Mutations in a nanobody designed against TtgV

The target is the IclR-ED domain of the HTH-type transcriptional regulator TtgV from Pseudomonas putida.

Target sequence: ILSLVKPYLRSLAEELDESVCLASLAGDKIYVLDRIVSERELRVVFPIGINVPAAATAAGKVLLAALPDETLQAALGEQLPVLTSNTLGRKALVKQLSEVRQSGVASDLDEHIDGVCSFATLLDTYLGYYSLAIVMPSSRASKQSDLIKKALLQSKLNIERAIGR

Starting nanobody, numbered sequentially along the chain: EVQLVESGGGLVQPGGSLRLSCAASGFSISGYTMGWFRQAPGQEREFVALISSDGGDTEYSDSAKGRFTISRDNAKNTVYLQMNSLKPEDTGVYFCAAIPYSFQALSAPFYEYWGQGTQVTVSS

Computed backbone of the complex, before any changes:
């Protein structure tokens, strides 16, 4: 998967000049499989192989939204983490996942880490489900969210045309 | 009280080496990206190096690349800068700085905590 998607990660990072991540879901966590780091003077960076709670990240939300309802409830478990004052509770999260299924994009607005926003879309490939995410300082997110979501959806279309299921 | 305290500076001849240390207290560096900056008289603080919270990512300024090595020991709550092949242009006050772990920054204004600095002088 990494060699197949890497050129698209580079292209998206060049277009947006923000950090780009590819991730997968295991249980209630996402795992960062690959990334391209922004060259800006202030940037967000997550190490390859780091795992983070799925429920509080845009990458996690798109992957969770792709699960069947029974599997989703099992993956969420009984207690969701509370990481910031903006972290969603279960009811708000489940409602947002329904919206994510419709729109194809998810957002994380200071829900995982204060000062960090992310946006993500699902990659439905012959190798399985992955998430494509942009991760950035919140200070840059509000004016660019529509541009980022549009760029993510275009990258999703290009990738799925090449390696879709 | 949050403190960063640099040590290891001094006078050295061109071509020599120094190892700077930065000891943190009042917080754990394990949650932070750590950086080194330097300031010559009349100049702004200039980026030298950074190291991610787990030590897996490092970045250096063009002038430091190949000569300086940043490292960290989270158990000792300390970050280091090994400086080799020192030049007169490296003269200045060296500062240790911290920014939360999810960020990396190449400009001084973004860093949250700062040390008082240690003087490095390279002259014959």
């Amino acid at each position: 998967i990494l060699s197949l998607v890497k050129p698209y990660l580079r292209s998206l990072a060049e277009e947006l000049d923000e950090s780009v991540c590819l991730a997968s879901l295991a249980g209630d966590k996402i795992y960062v499989l690959d990334r391209i780091v922004s060259e800006r003077e202030l940037r967000v960076v997550f190490p390859i192989g780091i795992n983070v709670p799925a429920a509080a990240t845009a990458a996690g939300k798109v992957l969770l939204a792709a699960l069947p309802d029974e599997t989703l409830q099992a993956a969420l478990g009984e207690q969701l983490p509370v990481l910031t004052s903006n972290t969603l509770g279960r009811k708000a999260l489940v409602k947002q996942l329904s919206e994510v299924r419709q729109s194809g994009v998810a957002s994380d607005l200071d829900e995982h880490i204060d000062g960090v926003c992310s946006f993500a879309t699902l990659l439905d490939t012959y190798l399985g489900y992955y998430s494509l995410a942009i991760v950035m300082p919140s200070s840059r997110a509000s004016k660019q969210s529509d541009l980022i979501k549009k760029a993510l959806l275009q990258s999703k279309l290009n990738i799925e045309r090449a390696i879709g299921r | 009280e949050v403190q960063l305290v640099e040590s290891g500076g001094g006078l050295v001849q061109p071509g020599g080496s120094l190892r700077l240390s930065c000891a943190a207290s009042g917080f754990s560096i394990s949650g932070y990206t750590m950086g080194w900056f330097r300031q010559a008289p009349g100049q702004e603080r200039e980026f030298v190096a950074l190291i991610s919270s787990d030590g897996g990512d490092t970045e250096y300024s063009d002038s430091a690349k190949g000569r300086f090595t940043i490292s960290r020991d989270n158990a000792k709550n300390t970050v280091y800068l090994q400086m080799n092949s020192l030049k007169p242009e490296d003269t200045g006050v060296y500062f240790c700085a911290a920014i939360p772990y999810s960020f990396q920054a190449l400009s001084a204004p973004f860093y949250e905590y700062w040390g008082q600095g240690t003087q490095v002088t390279v002259s014959s």

All structures and outcomes here are computed predictions, and none has been measured in an experiment.

Round 1. How does a binder with Phe103 to Ile and Gln104 to Asp fare against the starting design?

Result: It is predicted to fare far worse. In the binder's CDR3 loop, Phe103 rests against target Leu42, Val44, Gly115, Val116 and Pro137, while Gln104 hydrogen-bonds to target Arg43 and touches Val45. The variant cannot be placed reliably, so its contacts are unknown. Removing an aromatic ring from a nonpolar patch is a plausible cost, but either mutation could be responsible.

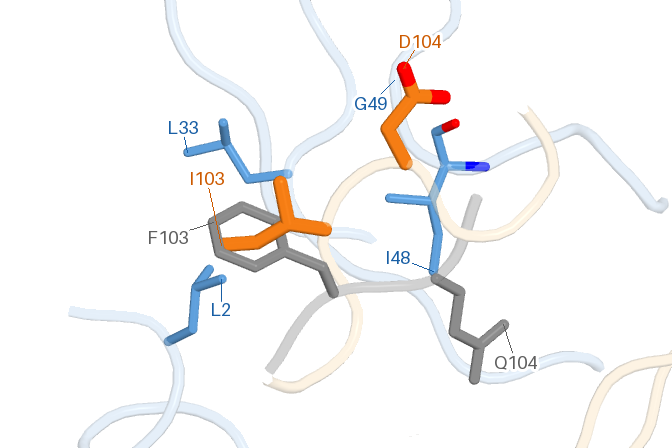
Phe103 to Ile and Gln104 to Asp, with the old binder laid onto the new pose, old side chains in gray, new ones in orange, and target Leu2, Leu33, Ile48 and Gly49 in blue. Dashes in these pictures mark polar contacts in a single prediction; the discussion ignores those that don't recur across predictions.

Round 2. Which binds more strongly, the Ala105 to Met variant or the running best?

Result: The running best, still the starting design, by a wide predicted margin. Ala105 in CDR3 only grazes target Glu41 and Leu42, and with methionine no dependable binding arrangement emerges. The loop may lack room for a long side chain here.

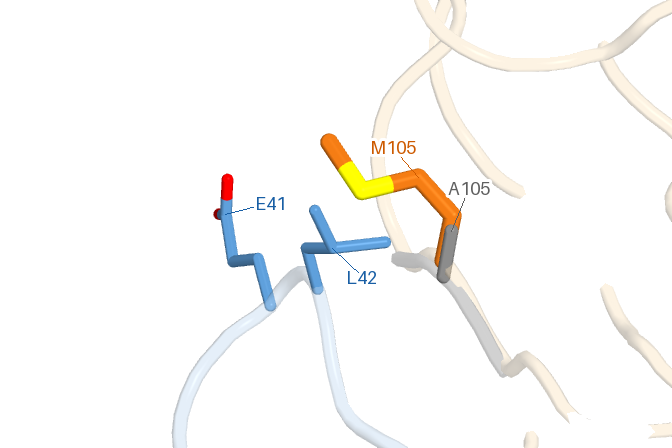
Ala105 to Met, with target Glu41 and Leu42.

Round 3. Does Phe110 to Val strengthen binding?

Result: No, predicted binding gets much weaker. Phe110 in CDR3 lies against target Glu41 and Leu42. The shorter valine reaches only Leu42, which binder Ala105 now also contacts. This modest shift does not readily explain so large a drop.

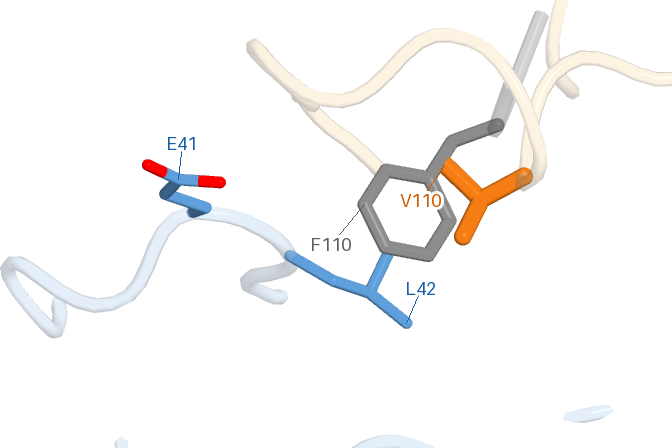
Phe110 to Val, with target Glu41 and Leu42.

Round 4. Does Glu59 to Lys leave binding unchanged?

Result: No, modelled binding goes down. Glu59 in the binder's CDR2 forms a salt bridge with target Arg43. Lysine puts a positive charge beside that arginine, and binder Gln104 also loses a hydrogen bond to it. Trading attraction for repulsion is the likely cause.

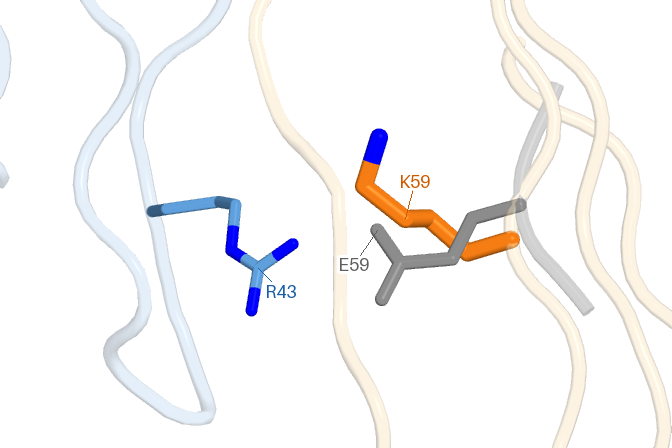
Glu59 to Lys, with target Arg43.

Round 5. If we introduce Glu59 to Asp, Ser102 to Ala and Phe110 to Ser, should the binder improve?

Result: Yes, improvement is expected, and this variant becomes the running best. Asp59 keeps the negative charge and the salt bridge to target Arg43. Ala102 in CDR3 retains serine's backbone hydrogen bond to target Val45 and adds contact with Phe46, as does binder Tyr101. Ser110 gives up the ring's packing and just brushes target Leu42, while binder Phe103 loses its contact there. Better nonpolar coverage of Phe46 may outweigh these losses, though no single mutation can take the credit.

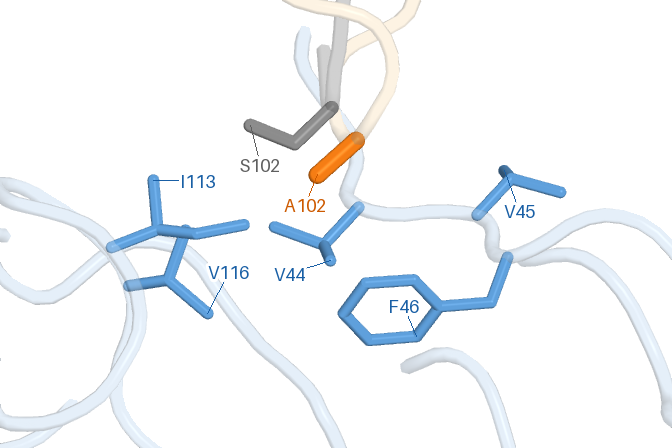
Ser102 to Ala, with target Val44, Val45, Phe46, Ile113 and Val116.

Round 6. Is the combination of Asp57 to Trp, Ala102 to Gly and Phe103 to Thr a gain, a loss or neutral?

Result: A large predicted loss. In the running best, Asp57 in CDR2 forms a salt bridge with target Arg35, Ala102 touches target Phe46, and Phe103 covers target Val44, Gly115 and Val116. The variant has no trustworthy placement. It gives up a charge, a methyl group and an aromatic ring together, and any of them could matter.

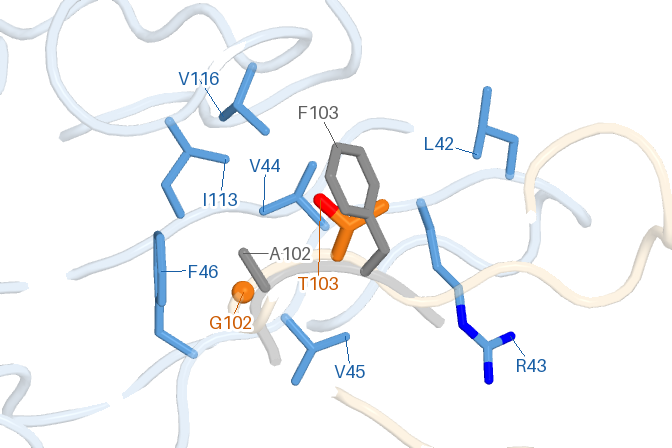
Phe103 to Thr and Ala102 to Gly, with target Leu42 through Phe46, Ile113 and Val116.

Round 7. How does Leu106 to Arg with Ser110 to Asp compare with the running best?

Result: It fares far worse in the prediction. Arg106 in CDR3 keeps leucine's backbone hydrogen bond and packing with target Glu41, but brings a positive charge near target Arg43. Asp110 sits more closely against target Leu42 than serine does. Elsewhere, binder Tyr101 and Ala102 both leave target Phe46, although Ala102 gains target Ile113 and binder Phe103 regains Leu42. Repulsion and the uncovering of Phe46 are both possible causes.

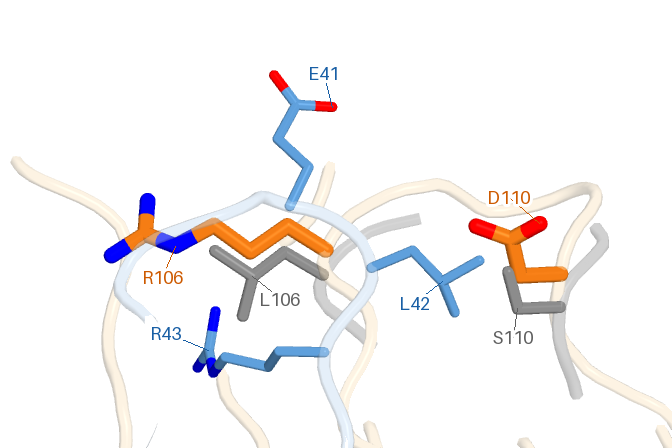
Leu106 to Arg and Ser110 to Asp, with target Glu41, Leu42 and Arg43.

Round 8. Which ranks higher for binding, Ala102 to Tyr or the running best?

Result: The variant is predicted to be slightly stronger and becomes the running best. Tyr102 preserves the backbone bond to target Val45 and the contact with Phe46, and extends to Ile113 and Val116. Its ring probably covers this nonpolar surface better than a methyl group can. Its neighbours adjust: binder Tyr101 loses target Ile113, and binder Phe103 trades target Gly115 for Leu42.

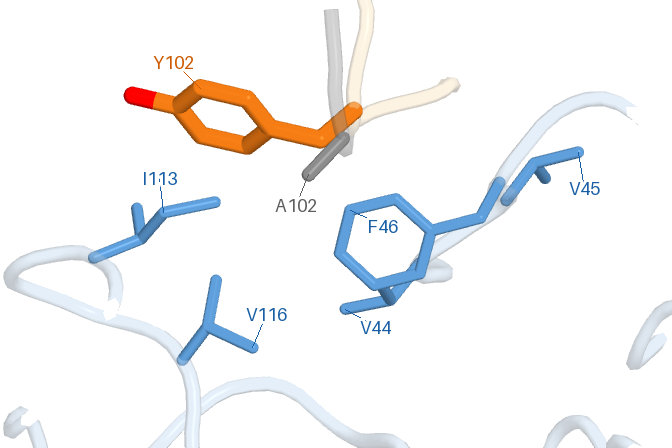
Ala102 to Tyr, with target Val44, Val45, Phe46, Ile113 and Val116.

Round 9. Do Leu50 to Gln, Phe103 to Val and Gln104 to Ile together strengthen binding?

Result: No, computed binding is much weaker. Binder position 50, in CDR2, hardly reaches target Arg43 with either side chain. Val103 only skims target Leu42 and Arg43, whereas phenylalanine nestles among Leu42, Val44, Val116 and Pro137. Ile104 keeps glutamine's packing and backbone bond but cannot make its side-chain hydrogen bond to Arg43. Binder Asp57 switches its salt bridge from target Arg35 to Arg43, and binder Asp54 takes over Arg35. The vacated nonpolar patch and missing hydrogen bond are likely contributors.

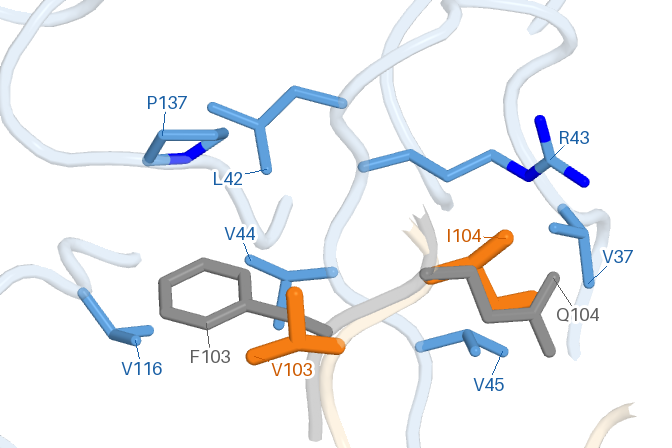
Gln104 to Ile and Phe103 to Val, with target Val37, Leu42 through Val45, Val116 and Pro137.

Round 10. Does Leu106 to Arg alone leave binding unchanged?

Result: Yes, predicted binding is about the same, and the running best keeps leucine. Arginine again holds the backbone bond and packing with target Glu41 while lying near Arg43, and binder Ala105 gains contact with target Leu42. The nearby like charge therefore seems insufficient to explain round 7, where the binder also carries Asp110 and lacks Tyr102.

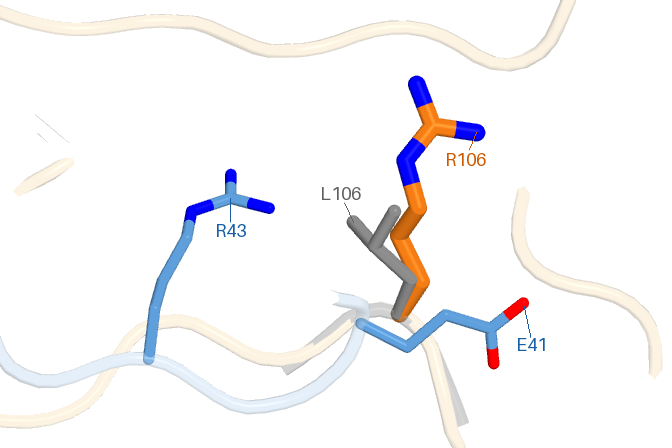
Leu106 to Arg, with target Glu41 and Arg43.

Round 11. Should we expect improvement from Asp57 to Glu, Tyr101 to Val and Tyr102 to Ile?

Result: No, expect a steep decline. In the running best, Tyr101 in CDR3 lies across target Phe46, Pro47 and Ile50, Tyr102 covers target Phe46, Ile113 and Val116, and Asp57 pairs with target Arg35. The variant's position is too uncertain to assign contacts. Smaller branched side chains may fail to replace the rings, and the longer glutamate may fit less well despite keeping the charge.

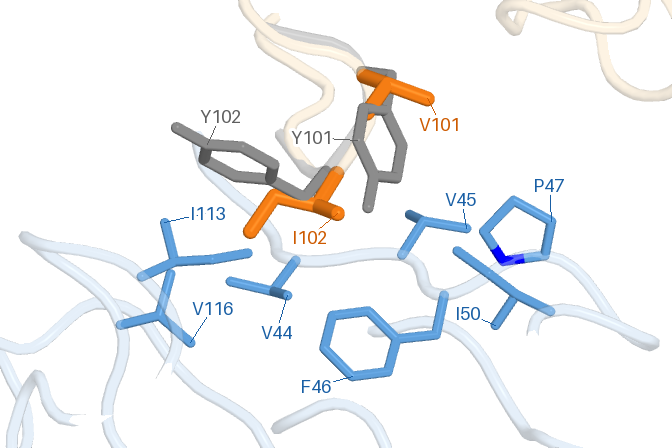
Tyr102 to Ile and Tyr101 to Val, with target Val44 through Pro47, Ile50, Ile113 and Val116.

Round 12. Does Tyr101 to Trp with Ser110 to Asp count as a gain, a loss or neutral?

Result: A slight predicted gain, and both mutations join the running best. Trp101 meets target Phe46, Pro47 and Ile50 as tyrosine does, perhaps covering them more fully with its larger ring system. Asp110 settles against target Leu42, which serine scarcely reaches. Either could supply the gain, and Asp110, part of the loss in round 7, is at least tolerated here.

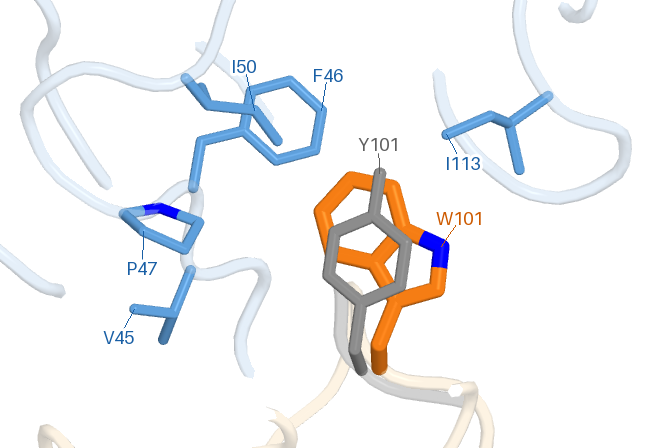
Tyr101 to Trp, with target Val45, Phe46, Pro47, Ile50 and Ile113.

Round 13. How does a variant with Asp54 to Asn, Tyr102 to Gly and Asp110 to Gly fare?

Result: It is predicted to fare worse than the running best. Gly102 keeps the backbone bond to target Val45 but loses the packing on Phe46, Ile113 and Val116. Gly110 has no lasting contact, and binder Phe103 also comes away from target Leu42. Asn54 in CDR2 moves closer to target Pro47, while binder Trp101 leaves it for target Val52 and His112. The side chains lost to glycine probably outweigh these new contacts.

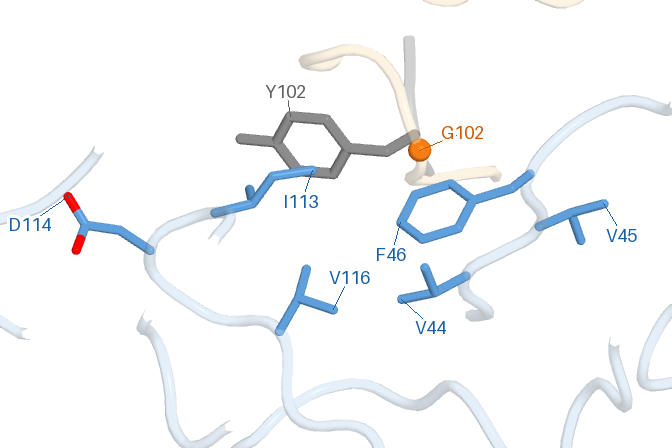
Tyr102 to Gly, with target Val44 through Phe46, Ile113, Asp114 and Val116.

Round 14. Which binds more strongly, the running best or a variant with Trp101 to Ile, Gln104 to Trp and Asp110 to Phe?

Result: The running best is predicted to bind far more strongly. Ile101 loses tryptophan's hold on target Phe46, Pro47 and Ile50. Trp104 adds contact with target Val37 and keeps the backbone bond to Arg43, but not the side-chain bond. Phe110 touches target Leu42, as aspartate does. Binder Tyr102 shifts from target Val116 to Pro47 and Ile50, and binder Phe103 from target Leu42 and Pro137 to Gly115, suggesting that the loop is less well seated.

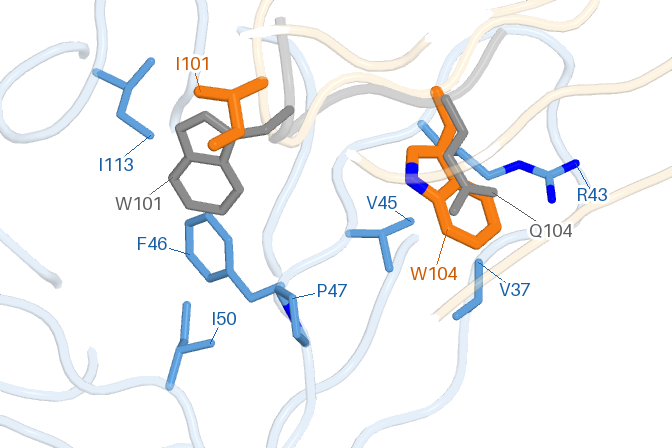
Gln104 to Trp and Trp101 to Ile, with target Val37, Arg43, Val45 through Pro47, Ile50 and Ile113.

Round 15. Do Tyr102 to Trp, Gln104 to Tyr and Leu106 to His strengthen binding?

Result: No, modelled binding gets weaker. Trp102 keeps the backbone bond and contact with target Ile113 but loses Phe46 and Val116, so a bigger ring need not cover more. Tyr104 lacks the side-chain hydrogen bond to target Arg43, and His106 touches target Glu41 without the backbone bond. Binder Asp57 also parts from target Arg35, and binder Phe103 from target Leu42. The decline may be shared among these losses.

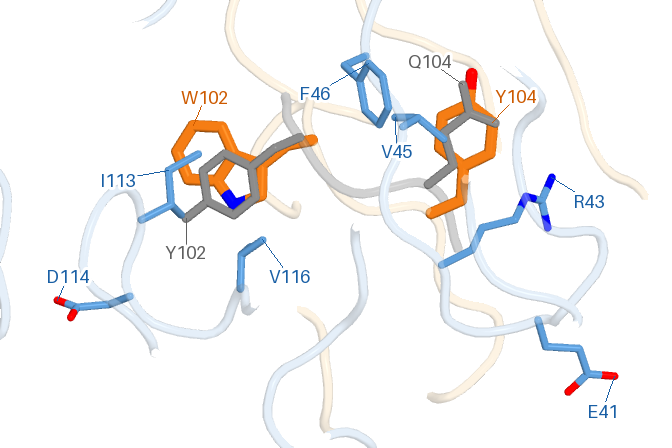
Tyr102 to Trp and Gln104 to Tyr, with target Glu41, Arg43, Val45, Phe46, Ile113, Asp114 and Val116.

The best design overall is that of round 12, predicted to bind far better than the start. Its net mutations are Glu59 to Asp, Tyr101 to Trp, Ser102 to Tyr and Phe110 to Asp.

Final sequence: EVQLVESGGGLVQPGGSLRLSCAASGFSISGYTMGWFRQAPGQEREFVALISSDGGDTDYSDSAKGRFTISRDNAKNTVYLQMNSLKPEDTGVYFCAAIPWYFQALSAPDYEYWGQGTQVTVSS

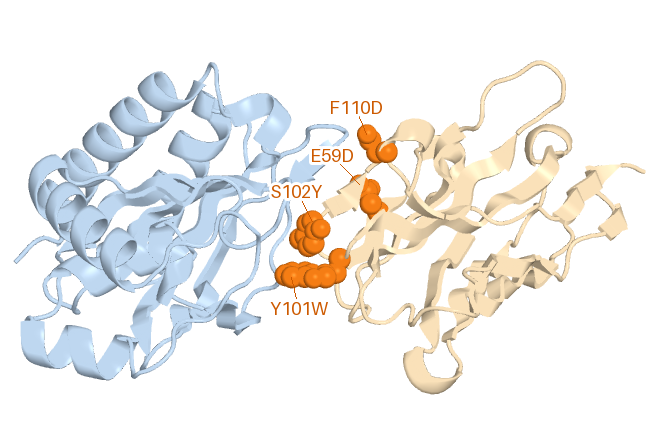
The whole final complex, with the target in pale blue, the binder in pale orange and side chains that differ from the start as orange spheres.

What does this target want from a binder?

The predictions favor a CDR3 whose backbone at positions 102, 104 and 106 hydrogen-bonds to target Val45, Arg43 and Glu41, with aromatic side chains covering the nonpolar surface alongside. In the confidently modelled final interface, binder Trp101 lies on target Phe46, Pro47 and Ile50, binder Tyr102 on target Phe46, Ile113 and Val116, and binder Phe103 on target Leu42, Val44, Val116 and Pro137. They also favor polar partners for the target's arginines: binder Asp57 for Arg35, and an acidic residue at 59 plus Gln104 for Arg43. Position 106 can accept leucine or arginine, while the preference at 110 seems to depend on the rest of the loop.

The predictions argue against lysine at binder position 59, methionine at 105 and valine at 110, each unfavorable alone in the starting design. They also discourage replacing the rings at 101 to 103 with small or branched residues, or replacing Gln104, although that evidence comes from mutations made in combination.